A minibinder against a VOC family protein

A tryptophan on a β-strand marks the binding site of this target, a VOC family protein from Bacteroidota. A helical minibinder covers it with a loop and the start of its third helix. All structures and binding outcomes here come from prediction, and none has been measured.

Target sequence: MEKKNYQLGQFVWADYATEQAEALKEFYKEVAGWKEHPIAMKDDAGDYQDYAMLTADNEAAGGVCHRRGVNSKIPSQWIMYIYAPDVDERLEKVLALGGKFIHGSKGKDDKYSFVIVEDPAGAVFGIGRME

Starting binder: GRILTEEELKEKIREYAERMSDEELERLYNFLQRHPVNEGAPILLAYMVKKFLEKMAEEDPEILPEHIGKMMFLLPDVVEEVEKARRRR

Backbone model:
């Protein structure tokens, strides 16, 4: 894995978990000129694909994902992620300042890989570490 | 080409990981320990893993496009085994 330098608070990614992932990936191909890059997924119901979407020159643009498996509890909207090297520490700040926890996943080191939260006004966003 | 078995794919991953530098292997190992890829958002993390495997597959004609998805689910455990074995040296 090549190392990238990320800065705290930098927007790094956006995902959209939706009940209409197959139709909406086609929508964004037409509207934004994106290309799909399928990602193998599975849950108790079987195998499926989520989509990393790329620009015409192969830059990563965003994810269009099914609301299945681990994505089943994610609010169905575009969710922008900011970078943080310590997600657990940032989550503590979110809660202390009147935000809310919605969802998160931990790695084997028992620290969050990412969280989905609300700010005090109800805006949904993500906080993730990339390394 | 024929479809490789799970054990054959694990061996391919192991061989590639053993050729990596210690620094590169440790970085990959840490990434995979920290992020349960293929298990949810952000999908960018799973995309980064898939691109790694596609680059590996370019070096081995026995690895078909059909193998990449399966390898994404095998990679974390195999990399863990190789990293732990190196640390015991």
């Amino acid at each position: 894995m090549e190392k990238k330098n990320y800065q705290l608070g930098q927007f790094v990614w956006a995902d959209y978990a939706t009940e209409q992932a197959e139709a909406l990936k086609e929508f964004y191909k037409e509207v934004a000129g994106w290309k799909e890059h399928p990602i193998a997924m599975k849950d108790d119901a079987g195998d499926y694909q989520d989509y990393a979407m790329l620009t015409a020159d192969n830059e990563a643009a965003g994810g269009v994902c099914h609301r299945r498996g681990v994505n089943s509890k994610i609010p169905s909207q575009w969710i922008m992620y900011i970078y943080a090297p310590d997600v657990d520490e940032r989550l503590e700040k979110v809660l202390a300042l009147g935000g809310k926890f919605i969802h998160g996943s931990k790695g084997k080191d028992d620290k969050y890989s990412f969280v989905i939260v609300e700010d005090p006004a109800g805006a949904v966003f993500g906080i993730g570490r990339m390394e | 080409g024929r479809i490789l078995t799970e054990e054959e794919l694990k061996e391919k991953i192991r061989e590639y990981a053993e050729r990596m530098s210690d620094e590169e292997l440790e970085r990959l190992y840490n990434f995979l320990q920290r992020h349960p890829v293929n298990e949810g958002a952000p999908i960018l993390l799973a995309y980064m893993v898939k691109k790694f495997l596609e680059k590996m597959a370019e070096e081995d004609p026995e690895i078909l496009p059909e193998h990449i998805g399966k390898m994404m689910f095998l990679l974390p455990d195999v990399v863990e085994e190789v990293e732990k074995a190196r640390r015991r040296r």

Each design is made from, and compared with, the best binder so far, called the template. Mutations are always in the binder.

1. Leu28→Met alters a helix 2 residue that rests against the target's Met1. The predicted call is no difference. Methionine keeps that contact, as suits a nonpolar side chain of similar size, and the starting binder remains the template.

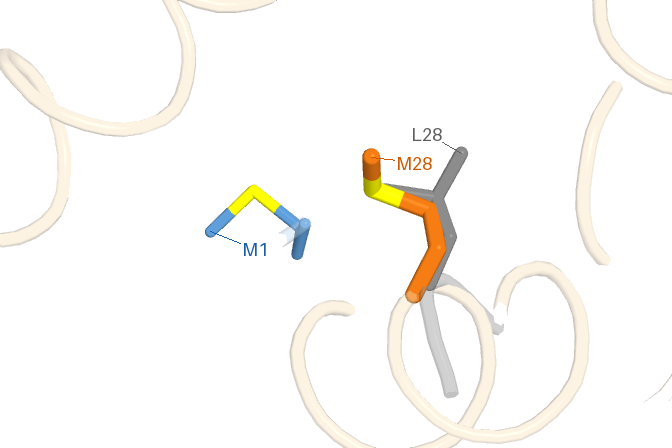
Leu28→Met beside target Met1, with the old side chain gray, the new one orange and the target blue. Each close-up shows one of several predicted models, with close polar atoms joined by dashes; only those that persist from model to model count as bonds in the text.

2. Leu44→Ser comes with Phe52→His. In helix 3, Leu44 lies against target Trp13 and Met130, while Phe52 grazes Met1. The double substitution reduces predicted affinity. Ser44 keeps Trp13 but loses Met130, and His52 settles against Met1. Lost nonpolar surface at position 44 is a plausible cause, though neither mutation is isolated.

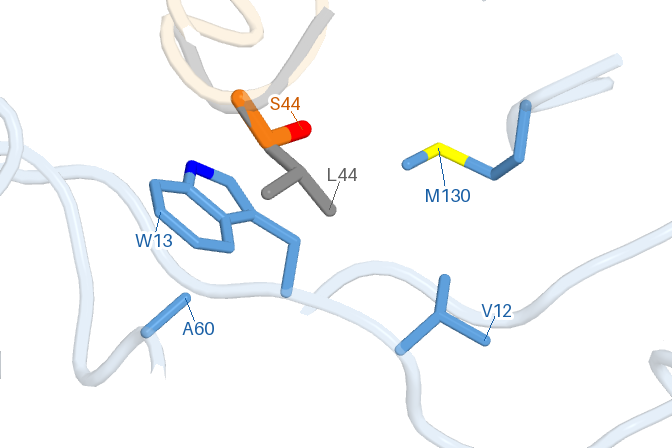
Leu44→Ser with target Trp13 and Met130.

3. His35→Leu replaces a loop residue that touches target Arg129 and hydrogen-bonds to Ser113 and the Glu131 backbone. It would seem to leave predicted affinity far lower. Leucine only skims target Ser113 and Lys106 to Lys108. It cannot make the imidazole's hydrogen bonds, which probably anchor the loop.

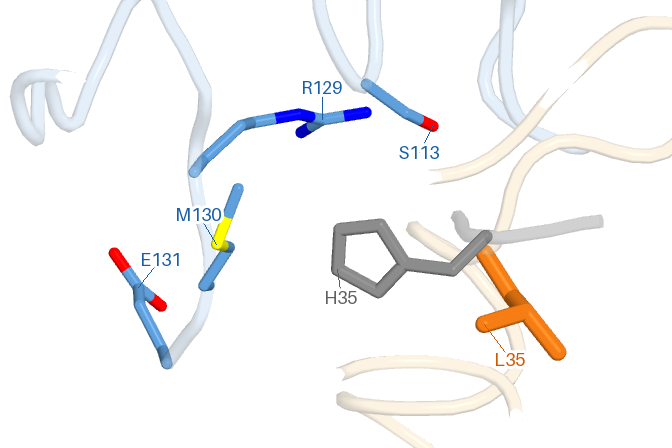
His35→Leu with target Ser113, Arg129 and Glu131.

4. Phe52→Gln changes the helix 3 ring that grazes target Met1. The variant is expected to bind about as strongly. Glutamine contacts Met1 and hydrogen-bonds to its backbone, perhaps gaining little because water can serve equally well at a chain end.

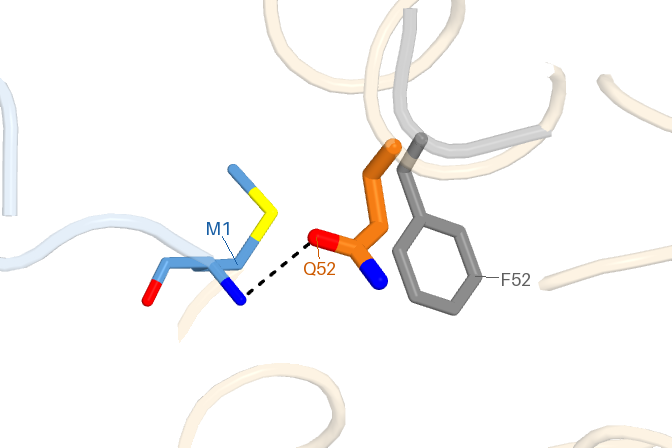
Phe52→Gln beside target Met1.

5. His35→Met is paired with Ile43→Tyr. His35 bonds to target Ser113 and Glu131; Ile43, in helix 3, nestles among target Trp13, Asp15, Ile39, Asp50 and Cys65. The computed call is far worse. The binder cannot be placed reliably, so lost hydrogen bonds and crowding by tyrosine remain conjectures.

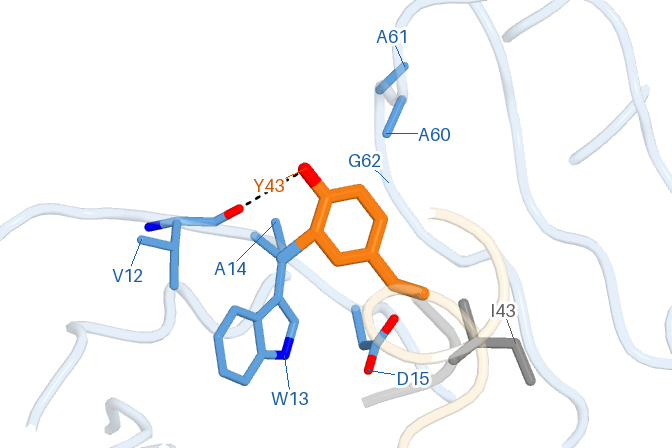
Ile43→Tyr with target Trp13, Asp15 and Ala60.

6. Met72→Ser shortens a helix 4 residue that only brushes target Ile39. The substitution sharply reduces modelled affinity. Serine meets target Ala40, while the binder's Phe31, Gln33 and Phe73 lose contacts and its Ile43 and Glu83 gain others. The local contacts do not explain so large a drop; methionine may support the binder's own fold.

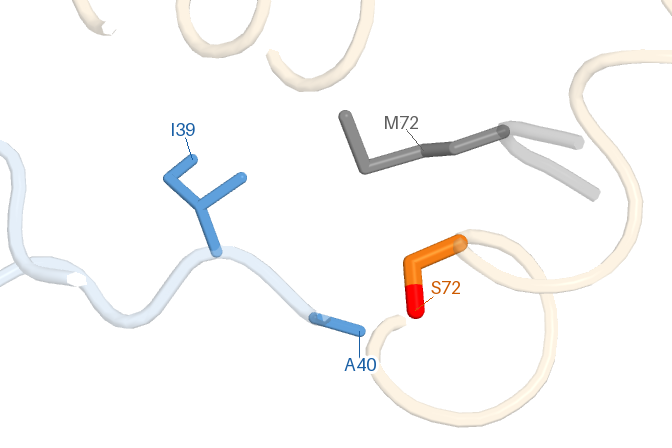
Met72→Ser with target Ile39 and Ala40.

7. Met48→Gln puts an amide where helix 3 leans on target Met1. It would seem to leave predicted affinity where it was. Glutamine scarcely reaches Met1, suggesting that the original contact contributes little.

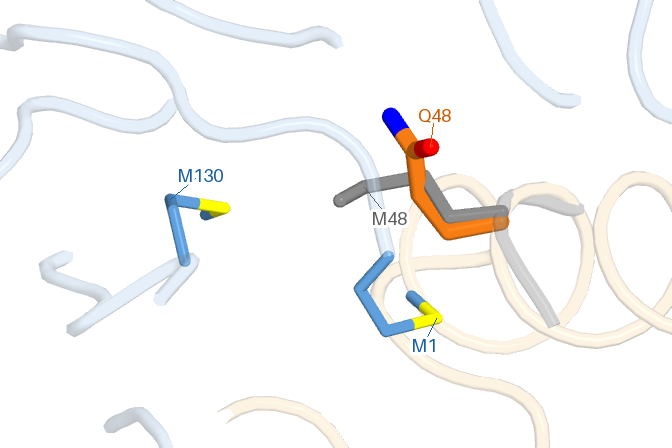
Met48→Gln with target Met1 and Met130.

8. Arg34→Leu accompanies Tyr47→Trp. Arg34, in helix 2, sits near the like-charged target Arg129 and hydrogen-bonds to the Glu131 backbone; Tyr47, in helix 3, covers target His37, Ile39, Ala52 and Leu54. The variant is predicted to bind far less strongly. No dependable arrangement of the complex emerges. The lost bond or the larger ring may outweigh any relief of charge repulsion.

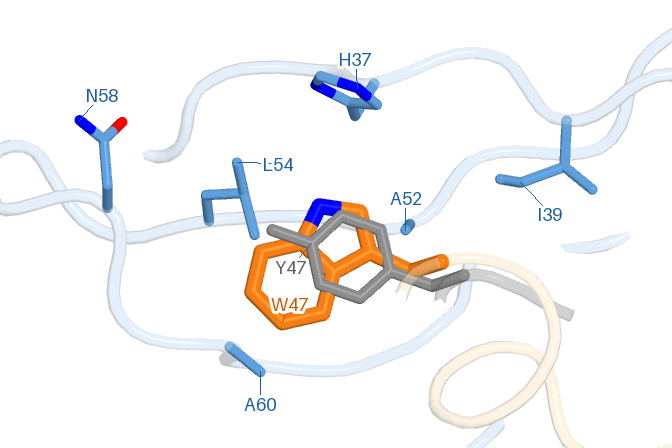
Tyr47→Trp with target His37, Ile39, Ala52 and Leu54.

9. Asp77→Lys reverses a helix 4 charge that forms a salt bridge with target Lys108. The predicted call is worse. The new lysine finds no lasting partner, and the likely cost is the exchange of attraction for repulsion.

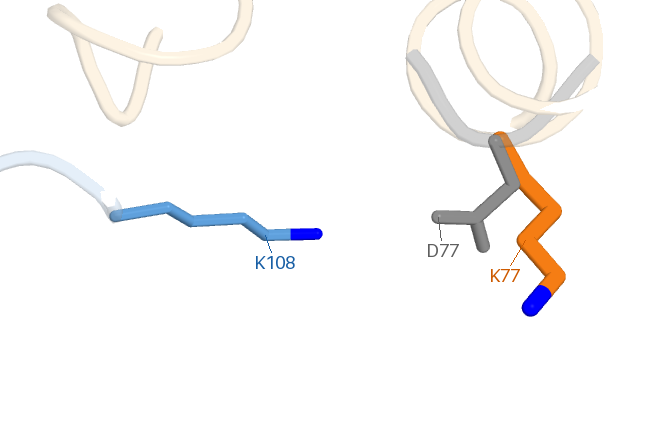
Asp77→Lys beside target Lys108.

10. Leu28→Trp enlarges the helix 2 side chain next to target Met1. The substitution greatly reduces computed affinity. Tryptophan still touches Met1, but binder Glu54 loses its hydrogen bond to target His37, and binder Phe73 leaves target Met41. Since methionine is tolerated here, the indole's bulk may be shifting the binder.

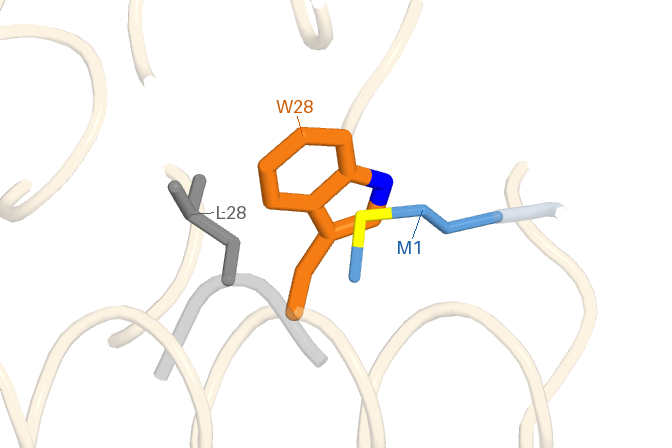
Leu28→Trp beside target Met1.

11. Ile43→Met places an unbranched chain in the pocket lined by target Trp13, Asp15 and Cys65. It would seem to leave modelled affinity lower. Methionine keeps Trp13 and the hydrogen bond from its own backbone to Asp15, but trades Ile39, Asp50 and Cys65 for Ala60, Gly62 and Gly63. The pocket appears to need a particular shape as well as a nonpolar occupant.

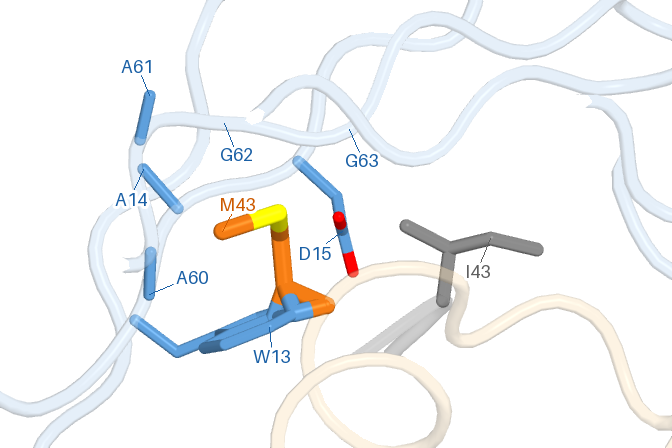
Ile43→Met with target Trp13, Asp15, Ala60 and Gly63.

12. Arg34→His and Ile43→Tyr change the residue beside target Arg129 and Glu131 and the one in the Trp13 pocket. The variant is expected to bind much less strongly. Its position on the target is uncertain. Tyr43 is shared with design 5, which hints at crowding, but it is never tested alone.

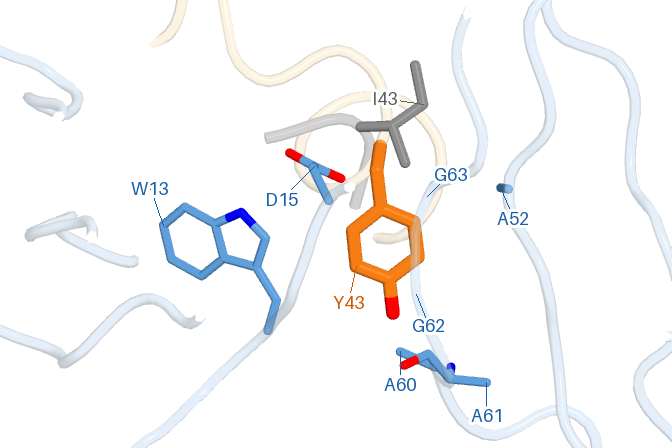
Ile43→Tyr with target Trp13, Asp15 and Ala52.

13. Tyr47→Trp is combined with Phe73→Val. Tyr47 covers the target patch around His37 and Leu54; Phe73, in helix 4, lies along target Ala40, Met41 and Lys42. The computed call is far worse. Tryptophan exchanges Ile39 for Ala60, valine makes no steady contact, and binder Lys50 and Glu54 let go of target Ile39 and His37, respectively. Either change in size could be responsible.

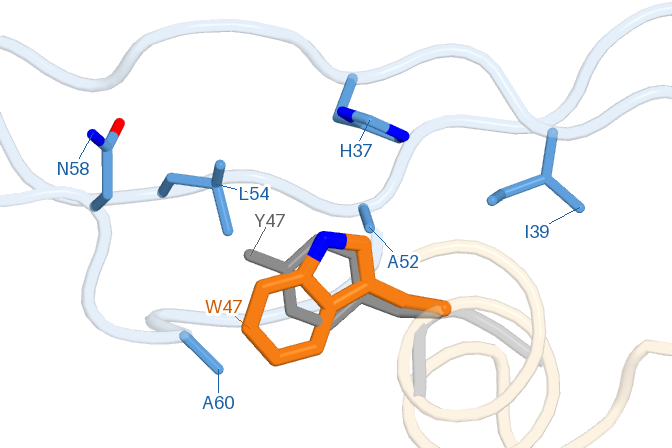
Tyr47→Trp with target His37, Leu54 and Ala60.

14. Phe31→Tyr adds a hydroxyl to a helix 2 ring touching target Met1 and Glu131. The substitution is neutral with respect to predicted affinity. Tyrosine keeps both neighbours, so the shared ring probably does the work. The template is still the starting binder.

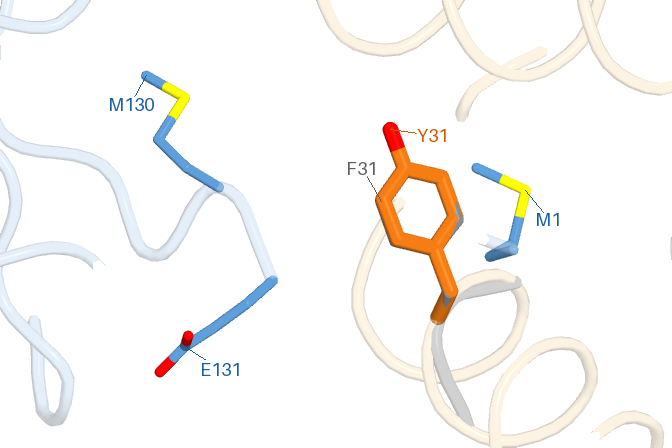
Phe31→Tyr with target Met1 and Glu131.

15. Asn38→Gly joins Ile43→Leu. Asn38 hydrogen-bonds from the loop to the backbone of target Ala40, and Ile43 fills the Trp13 pocket. The pair would seem to leave computed affinity far lower. No trustworthy contacts can be read; a floppier loop or the altered branching at position 43 might be the cause.

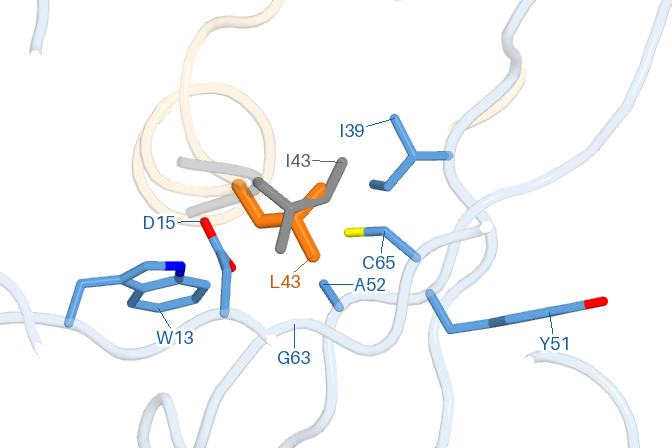
Ile43→Leu with target Trp13, Asp15 and Cys65.

16. Glu39→Met and Glu54→Gly remove a loop acid touching target Val70 and a helix 3 acid hydrogen-bonded to target His37. The variant is predicted to bind less strongly. Met39 merely brushes target Met41, and Gly54 has no stable partner. Glycine may also loosen the helix, but the effects cannot be separated.

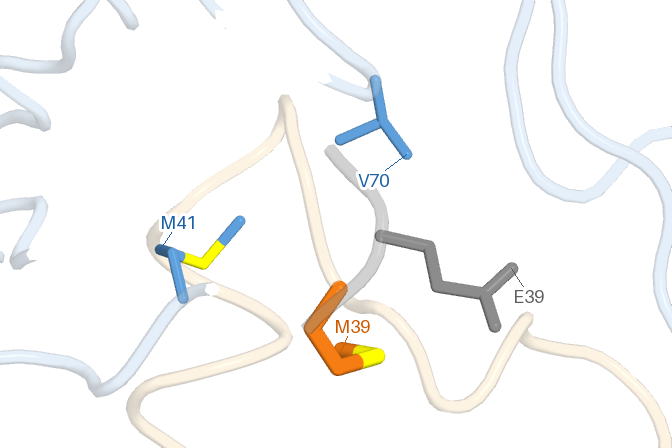
Glu39→Met with target Met41 and Val70.

17. Met48→Arg brings a positive charge to the helix 3 position against target Met1. The predicted call is better, and this design becomes the template. Arginine retains Met1, reaches Lys4, hydrogen-bonds to the backbones of Glu2 and Met130, and forms a salt bridge with Glu131, although binder Glu54 loses its bond to target His37. Glutamine made no difference here, so arginine's reach and charge probably matter, letting it link both ends of the target chain.

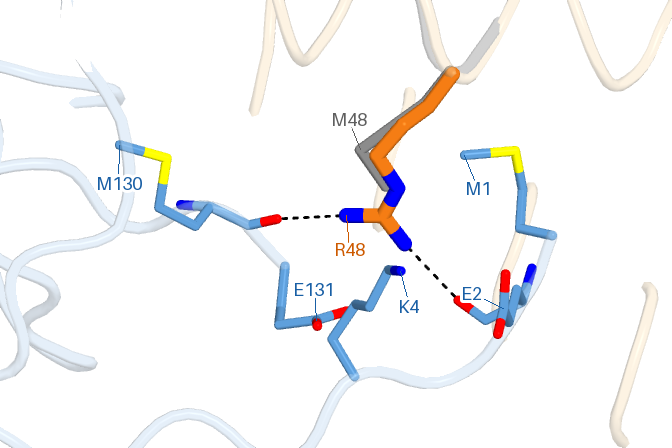
Met48→Arg with target Met1, Glu2, Lys4, Met130 and Glu131.

18. Ala41→Met and Ile43→Val are made with Arg48 in place. In this template, loop residue Ala41 touches target Phe114 and bonds through its backbone to Asn71, while Ile43 occupies the Trp13 pocket. The double substitution enhances predicted affinity and is kept. The new methionine spreads across target Asp15, Cys65, Asn71, Ile74 and Phe114. Valine gives up Trp13 and Ile39, among others, but keeps Cys65 and its backbone bond to Asp15, and meets Ala52 and Gly63. The larger and smaller side chains may complement each other, though neither can be credited alone.

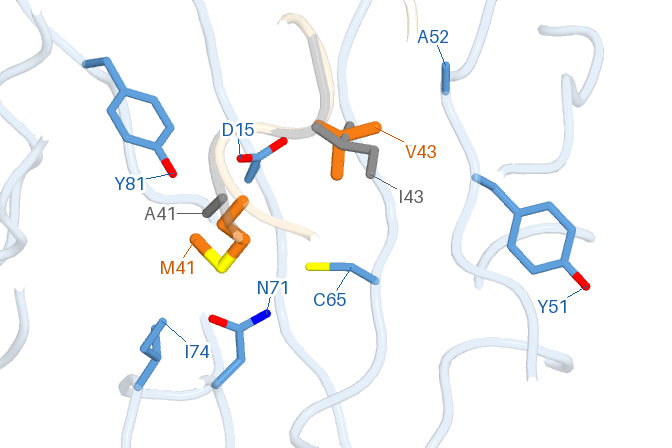
Ala41→Met and Ile43→Val with target Asp15, Ala52, Cys65, Asn71 and Ile74.

The best design overall is design 18, which carries Ala41→Met, Ile43→Val and Met48→Arg. It is predicted to bind more strongly than the starting binder, and its interface is modelled with confidence. In the final model, Arg48 hydrogen-bonds to target Tyr6 and the Met130 backbone; the salt bridge to Glu131 is absent, so that detail is uncertain.

Final binder: GRILTEEELKEKIREYAERMSDEELERLYNFLQRHPVNEGMPVLLAYRVKKFLEKMAEEDPEILPEHIGKMMFLLPDVVEEVEKARRRR

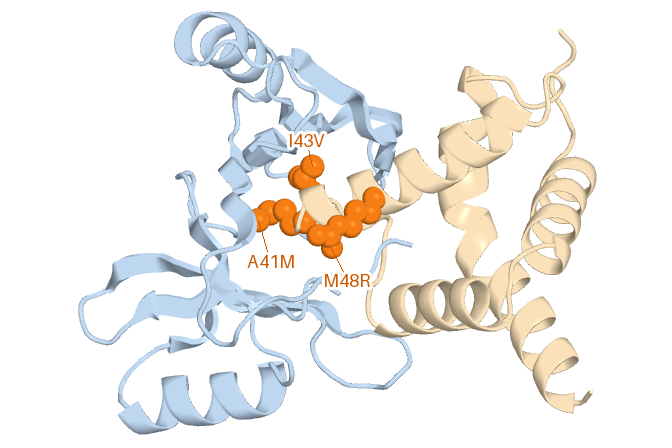
The final complex, with the target pale blue, the binder pale orange and its Met41, Val43 and Arg48 side chains as orange spheres.

The predictions favor a binder that fits nonpolar side chains closely onto the target strands around Trp13, Asp15 and Cys65. Binder position 43 does best with a β-branched residue, either isoleucine or valine paired with methionine at 41. Leu44 and Tyr47 are worth keeping, although the evidence comes only from paired mutations.

Around this core, the predictions favor histidine at 35 for hydrogen bonds to target Ser113 and Glu131, an acid at 77 facing target Lys108, and arginine at 48 between the target's chain ends. Methionine at 28, tyrosine at 31 and glutamine at 52 are tolerated without gain. The changes to avoid are a bulky ring at 28, leucine at 35, methionine at 43, a positive charge at 77, and serine in place of Met72, a residue that seems to matter despite hardly meeting the target.